Substitutions in a minibinder against Halomonas LptA

A tyrosine on a strand of the lipopolysaccharide export protein LptA, from Halomonas, marks this site, amid aliphatic side chains and near a strand edge rich in aspartates. The structures and changes in binding described here were all computed, and none was measured.

Target sequence: MKAFVRTALFALAVPLSAAAQNSQAPVEVEADRLDLDQRAGTAVYSGNVDIRQGNMQLRGERVEIQRNEAGELSLITATGERAYLRNQLENEETPMEGWGRRVIYHVAERRVELIDQAELTQGGDQFNGGRLEYFIDREVVQARSDVSGSEPQRIRMTLQPAQ

Starting 64-residue minibinder: SDEAYRLFIRLLAEALGITDEEEIERLIEERDPSEAASLAFQLFLSGPGRFRVRLDENGDVSIR

In silico complex, binder last:
């Protein structure tokens, strides 16, 4: 029986000597296909993509990873219907979770954009819009008007009552 | 082919500094697509280079 021959799992323990060595956890990537171009500095994963590092998870139908001129990871772009991001911070009882048809992680800035039908939940709070930004280190959410023009298009927020 | 896969693993080993011949032969013989994808990702993270690597859902690898 040859069940689940589609094994896109690879466990990656990467002790990289690049300048971006702050993360202690290995990056694990699952996908059906990979197209890597060293000269262009791009890697494209497609087909049920699931990327994990420590408490962070990114899922999508397609994920493109880019390096800058110094060879450091610079941009990670996930797309899907919808792409998904999860981040569990220390001292948080629930994870931050985000959705968007496009999710962009700006590695150097530690900033996440959720674009098109964007939704983010954190600590019982919920945000919706066409574009949301999340700063991982500061746990700050910024929202902008919907760029896609469908419904709903307004920024919406639900906050826990103060005691 | 077997020759292409063997060349692929040897190239990755050279680029990544893997010198244990027993380990290299194991990688070639086992032909595990997840290990191959992991090595390709390590190559990508190692910096600029000249290779184009493609891995498909059947575990087939090509290098340019």
């Amino acid at each position: 029986m040859k069940a689940f021959v589609r094994t896109a799992l690879f466990a990656l323990a990467v002790p990289l000597s690049a300048a971006a060595q702050n993360s202690q956890a290995p990056v694990e990537v699952e996908a059906d296909r990979l197209d890597l171009d060293q000269r262009a500095g791009t890697a494209v994963y497609s087909g049920n993509v699931d990327i994990r590092q420590g408490n962070m998870q990114l899922r999508g139908e397609r994920v493109e990873i880019q390096r800058n001129e110094a060879g450091e990871l610079s941009l990670i772009t996930a797309t899907g219907e919808r792409a998904y991001l999860r981040n569990q911070l220390e001292n948080e009882e629930t994870p931050m979770e985000g959705w968007g048809r496009r999710v962009i992680y700006h590695v150097a800035e530690r900033r996440v954009e959720l674009i098109d039908q964007a939704e983010l939940t954190q600590g019982g709070d919920q945000f919706n819009g066409g574009r949301l930004e999340y700063f991982i280190d500061r746990e700050v959410v910024q929202a902008r008007s919907d760029v896609s023009g469908s419904e709903p298009q307004r920024i919406r927020m639900t906050l826990q009552p103060a005691q | 082919s077997d020759e292409a896969y063997r060349l692929f693993i040897r190239l990755l080993a050279e680029a990544l500094g893997i010198t244990d011949e027993e380990e290299i032969e194991r990688l070639i013989e086992e032909r595990d697509p997840s290990e191959a994808a992991s090595l390709a990702f390590q190559l990508f993270l190692s910096g600029p280079g000249r290779f184009r690597v493609r891995l498909d859902e059947n575990g087939d690898v090509s290098i340019r």

At the start, the binder's third helix laid Phe41 against that tyrosine, target Tyr45, and Phe44 against a patch including target Leu36 and Ile65. The binder's strand and flanking loops paired backbone to backbone with the target between Asp32 and Arg39. Each candidate was made from the best design so far, the working design.

1. Arg50Ile changed a binder loop residue that only grazed target Gln38 and Arg39. Predicted affinity stood level with that of the working design, which was kept. Ile50 made a backbone hydrogen bond to Gln38, and the arginine's charge seemed dispensable.

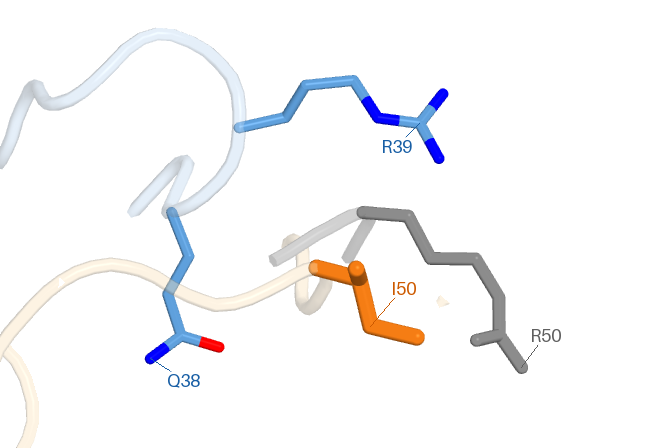
Arg50Ile beside target Gln38 and Arg39, with the old side chain gray, the new one orange and the target's residues blue. These views use one predicted model apiece and draw its polar contacts as dashes; a bond that most other predictions lack is treated as absent in the text.

2. Leu45Tyr replaced a leucine on the third helix that rested against target Val14 and Leu73. The modelled variant was seemingly a weaker binder and was dropped. It could not be placed with confidence, perhaps because a large, polar-tipped ring fitted poorly between these aliphatic residues.

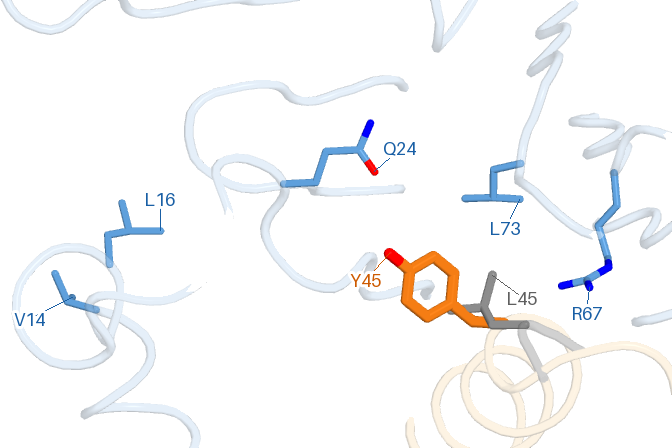
Leu45Tyr with target Val14, Leu16, Gln24, Arg67 and Leu73.

3. Asp56Thr altered a binder strand residue in marginal contact with target Asp32 and Arg33. With threonine present, the binder's hold was predicted to loosen, so aspartate stayed. No reliable complex emerged, and the aspartate's faint contacts did not explain why.

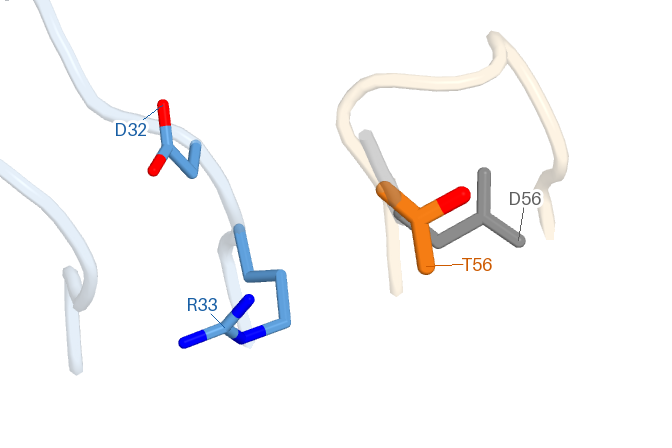
Asp56Thr near target Asp32 and Arg33.

4. Phe51Tyr added a hydroxyl to a binder loop residue whose backbone hydrogen-bonded to target Gln38. It produced tighter computed binding and became the working design. Tyr51 kept those bonds and also leaned against Gln38, while binder Ala37 reached target Val29 and binder Leu45 left target Val14. A ring with a polar tip may have suited the glutamine's surroundings.

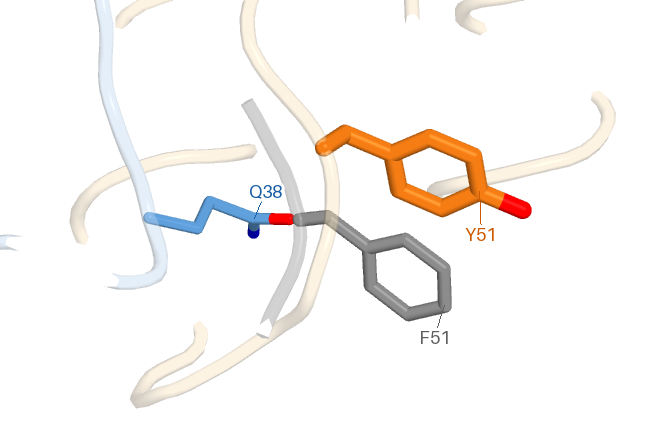
Phe51Tyr beside target Gln38.

5. Phe44Tyr made the same addition on the third helix, where the ring lay among target Leu36, Gly41, Thr42, Ala43, Ile65, Gln66, Arg67 and Leu73. The candidate appeared in the model to underperform the working design and was set aside. Its position on the target was uncertain. So enclosed a ring probably had neither room nor a partner for a hydroxyl.

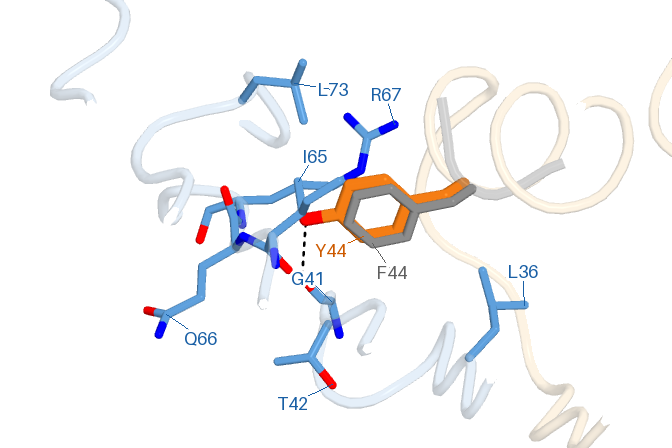
Phe44Tyr among target Leu36, Gly41, Thr42, Ile65, Gln66, Arg67 and Leu73.

6. Tyr51Trp and Val53Glu came together. Binder Tyr51 had lain against target Gln38, and Val53, on the strand, against target Leu36, each also making backbone hydrogen bonds there. The result was a large predicted loss of binding, and both were discarded. No dependable pose was found. A charge beside the leucine or an oversized ring could have been responsible, but the effects were not separated.

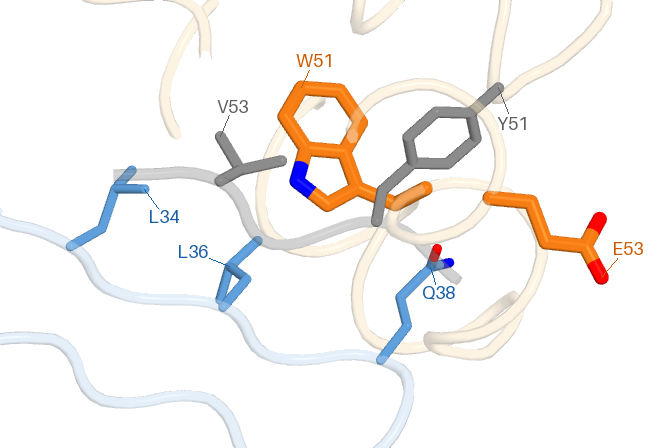
Tyr51Trp and Val53Glu, with the variant laid onto the earlier design's pose, near target Leu34, Leu36 and Gln38.

7. Ala37Leu enlarged a residue on the third helix that touched target Val29 and made a backbone hydrogen bond to target Tyr45. Predicted affinity stood above that of the working design, and the substitution was carried forward. Leu37 kept both contacts and packed against target Glu30, Ala31, Leu34 and Tyr45, while binder Ser34 bonded to the Val29 backbone. Leucine probably filled a largely nonpolar space that alanine had left open.

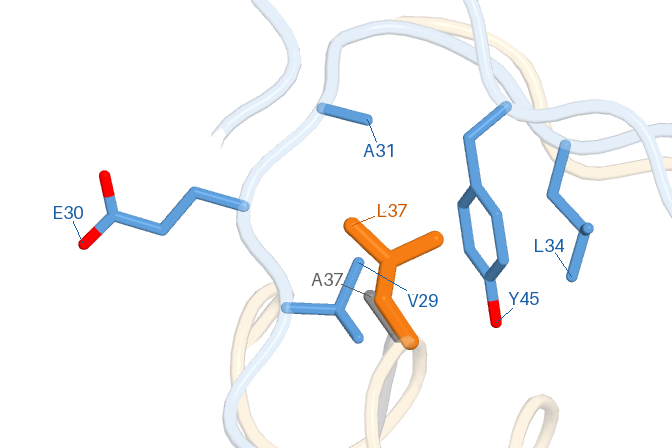
Ala37Leu with target Val29, Glu30, Ala31, Leu34 and Tyr45.

8. Tyr51Ser removed the ring from the binder loop residue held to target Gln38 through its backbone. The modelled variant was seemingly a weaker binder, so tyrosine remained. Ser51 kept the backbone bonds, touched Gln38 and added a hydrogen bond to it, although binder Arg50 lost its own. Contacts alone accounted poorly for this, and the ring may have helped shape the loop.

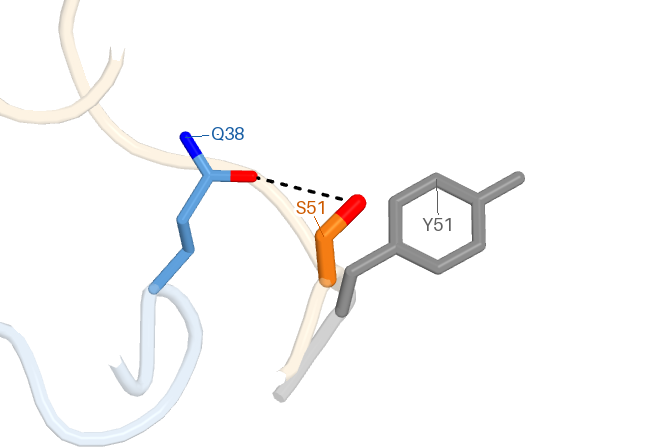
Tyr51Ser beside target Gln38.

9. Glu57Ala trimmed a binder loop residue that formed a salt bridge with target Arg33 and paired backbones with target Asp32, close to that residue's like charge. The binder's hold was expected to loosen, and the substitution was dropped. Ala57 retained the pairing and packing with Asp32, but its salt bridge was gone, as was that between binder Arg52 and target Asp35. Alanine had no charge to offer this charged edge, a plausible cost.

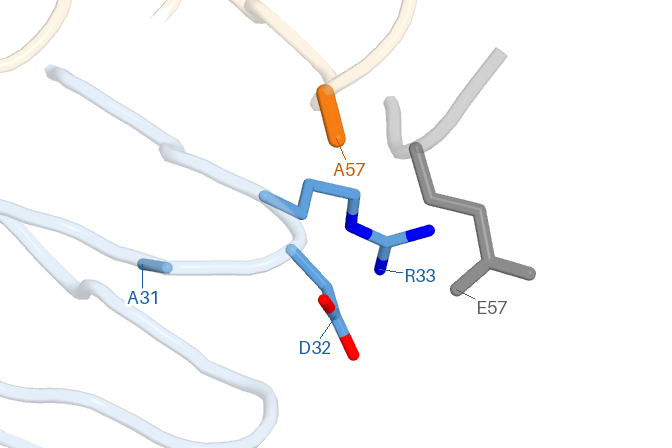
Glu57Ala with target Ala31, Asp32 and Arg33.

10. Leu43Gln put an amide on the third helix, where leucine only brushed target Gln38. It produced weaker computed binding and was not kept. Gln43 hydrogen-bonded to Gln38, but binder Arg50 and Tyr51 each lost a backbone bond to that residue. The amide may have competed with the loop while giving up nonpolar surface.

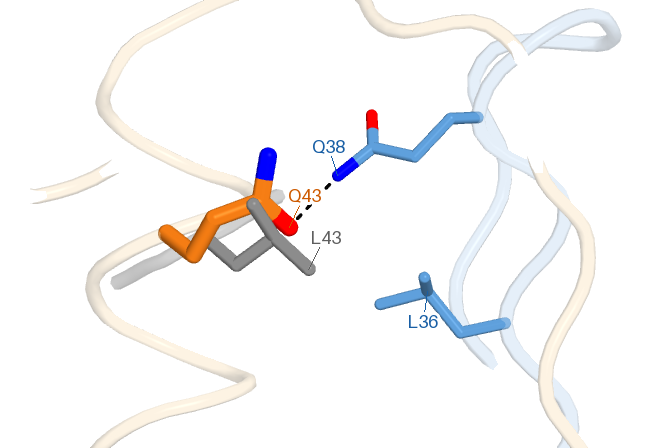
Leu43Gln near target Leu36 and Gln38.

11. Leu37Tyr was combined with Gly49Trp. Binder Leu37 had nestled among target Val29, Glu30, Ala31, Leu34 and Tyr45, while Gly49, in the loop, lay lightly against target Gln38 and Arg39. The candidate was predicted to bind far less well than the working design and was abandoned. It had no convincing placement. Tyrosine might have overfilled the leucine's space, or tryptophan distorted a turn that needed glycine, but neither was tested alone.

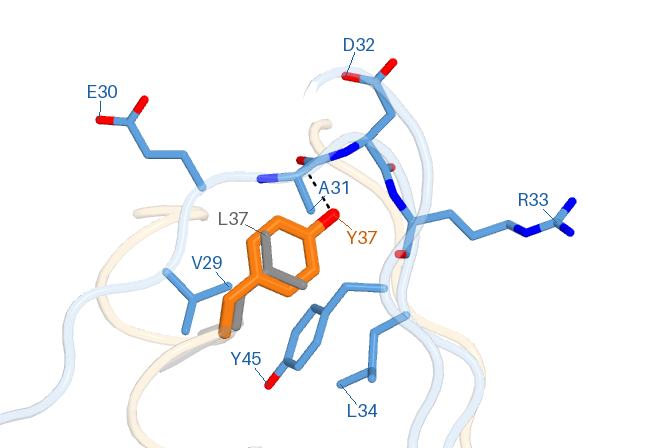
Leu37Tyr with target Val29, Glu30, Ala31, Leu34 and Tyr45 among its neighbors.

12. Glu57Lys reversed the charge of the binder residue that bridged to target Arg33 and sat against Asp32. Computed binding came out at parity with the working design, so glutamate stayed. Lys57 kept the backbone pairing and formed a salt bridge with Asp32 instead. Binder Arg52 again lost its bridge to target Asp35, so that loss alone was unlikely to explain the alanine result. With opposite charges adjacent on the target, either sign could apparently find a partner.

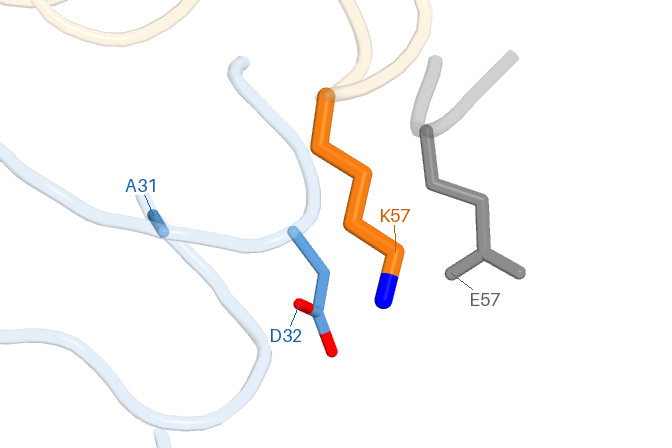
Glu57Lys near target Ala31 and Asp32, with the old binder laid onto the new pose.

13. Leu43Phe placed a ring at the binder helix position that had scarcely reached target Gln38. Predicted affinity stood far above that of the working design, which this candidate replaced. Phe43 packed against both target Leu36 and Gln38, although binder Ser38 lost a hydrogen bond to the target Val27 backbone. The broad nonpolar ring probably covered surface that leucine and glutamine could not.

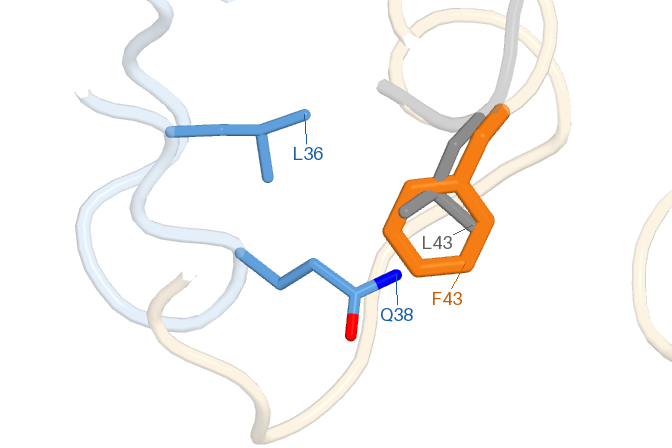
Leu43Phe with target Leu36 and Gln38.

14. Asp32Ser changed a binder loop residue with no persistent target contact. The modelled variant was seemingly no different as a binder and was not adopted. Serine made no lasting contact either, as expected for a position outside the interface.

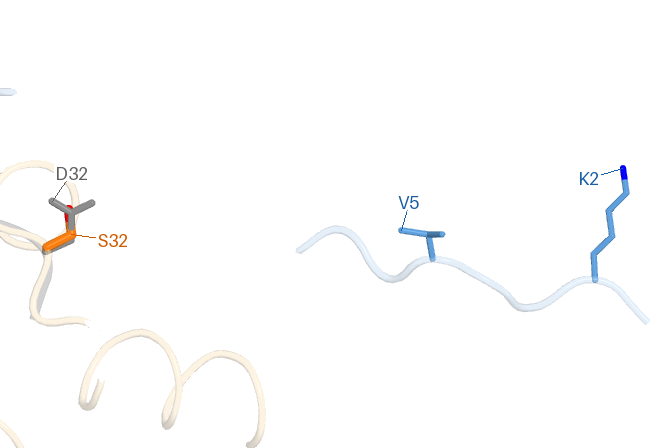
Asp32Ser with target Lys2 and Val5.

15. Pro48Arg replaced a binder loop proline at the fringe of target Gln38 and Arg67. The binder's grip was predicted to stay about the same, and proline was retained. The backbones of binder Arg48 and Phe43 gained hydrogen bonds to Gln38, while Gly49, Arg50 and Tyr51 lost bonds to Arg39 or Gln38. The loop seemed to have traded one arrangement for a comparable one.

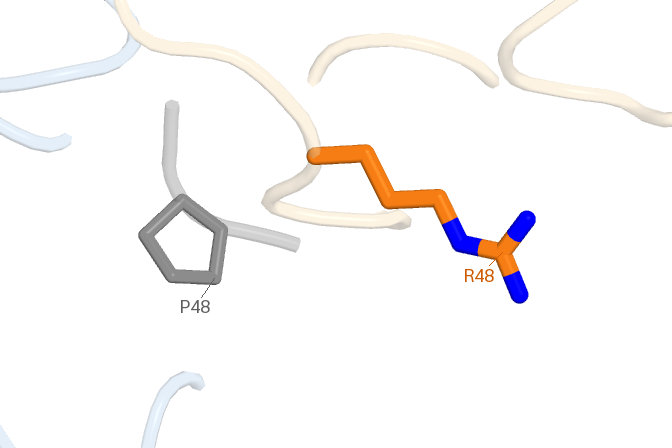
Pro48Arg, with the old binder laid onto the new pose and no target residue close enough to be drawn.

16. Leu45Ala came with Leu55Met. Binder Leu45 had lain on the helix against target Val14 and Leu73, and Leu55 had paired its strand backbone with target Leu34. Together they produced tighter computed binding, and both were carried forward. Each new residue kept those contacts, while binder Phe41 gained target Val14, Phe44 gained Leu73, and the Gly47 backbone bonded to Arg67. A smaller residue 45 may have let the helix settle closer, consistent with the tyrosine result, but methionine could equally have contributed.

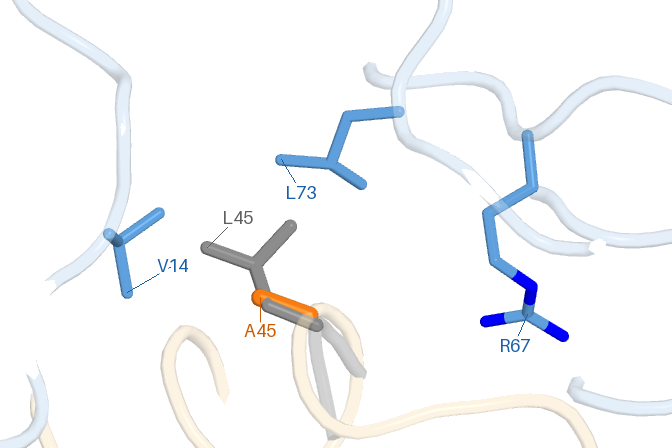
Leu45Ala with target Val14, Arg67 and Leu73.

17. Arg26Trp changed a residue on the binder's second helix that had no regular contact with the target. The candidate appeared in the model to underperform the working design and was dropped. Trp26 just grazed target Arg6, and binder Glu35 gained a salt bridge to that arginine. These contacts left the decline unexplained.

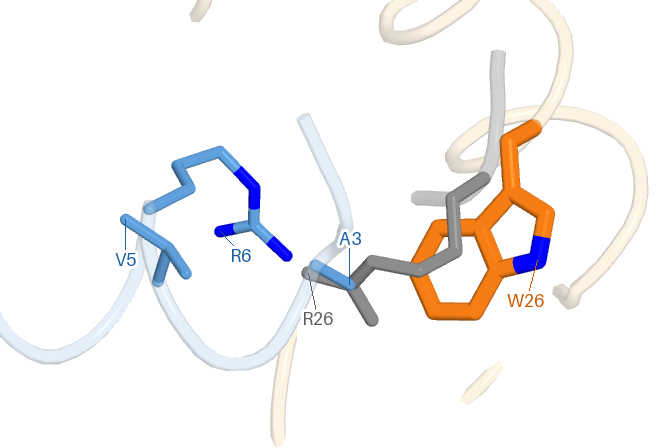
Arg26Trp near target Ala3, Val5 and Arg6.

The best design overall was candidate 16, carrying Ala37Leu, Leu43Phe, Leu45Ala, Phe51Tyr and Leu55Met. It was predicted to bind far better than the starting design, with a confidently modelled interface.

Final sequence: SDEAYRLFIRLLAEALGITDEEEIERLIEERDPSEALSLAFQFFASGPGRYRVRMDENGDVSIR

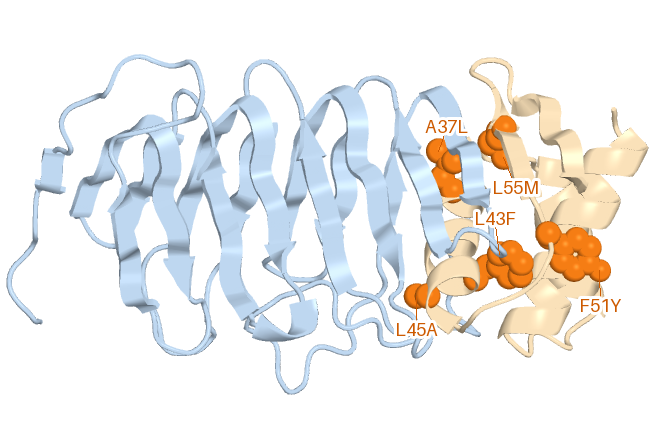
The whole final complex, with the target pale blue, the binder pale orange and side chains that differ from the start as orange spheres.

The predictions favored a nonpolar face on the binder's third helix: leucine at 37 against target Val29, Leu34 and Tyr45, phenylalanine at 43 over target Leu36 and Gln38, and phenylalanine at 44 between target Leu36, Ile65 and Leu73. Binder Phe41 also packed broadly but was never varied. Alanine at 45 was favored only in company with methionine at 55.

Alongside the helix, the models retained backbone pairing through binder residues 49, 51, 53, 55 and 57, with Arg52 and Arg54 meeting the target's aspartates. They preferred tyrosine at 51, aspartate at 56 and a long charged side chain of either sign at 57. They argued against tyrosine at 44 or 45, glutamine at 43, serine at 51, tryptophan at 26, and the pairs Tyr51Trp with Val53Glu and Leu37Tyr with Gly49Trp. Added hydrogen bonds to target Gln38 did not by themselves improve predicted binding, whereas well-fitted nonpolar packing accompanied the largest gain.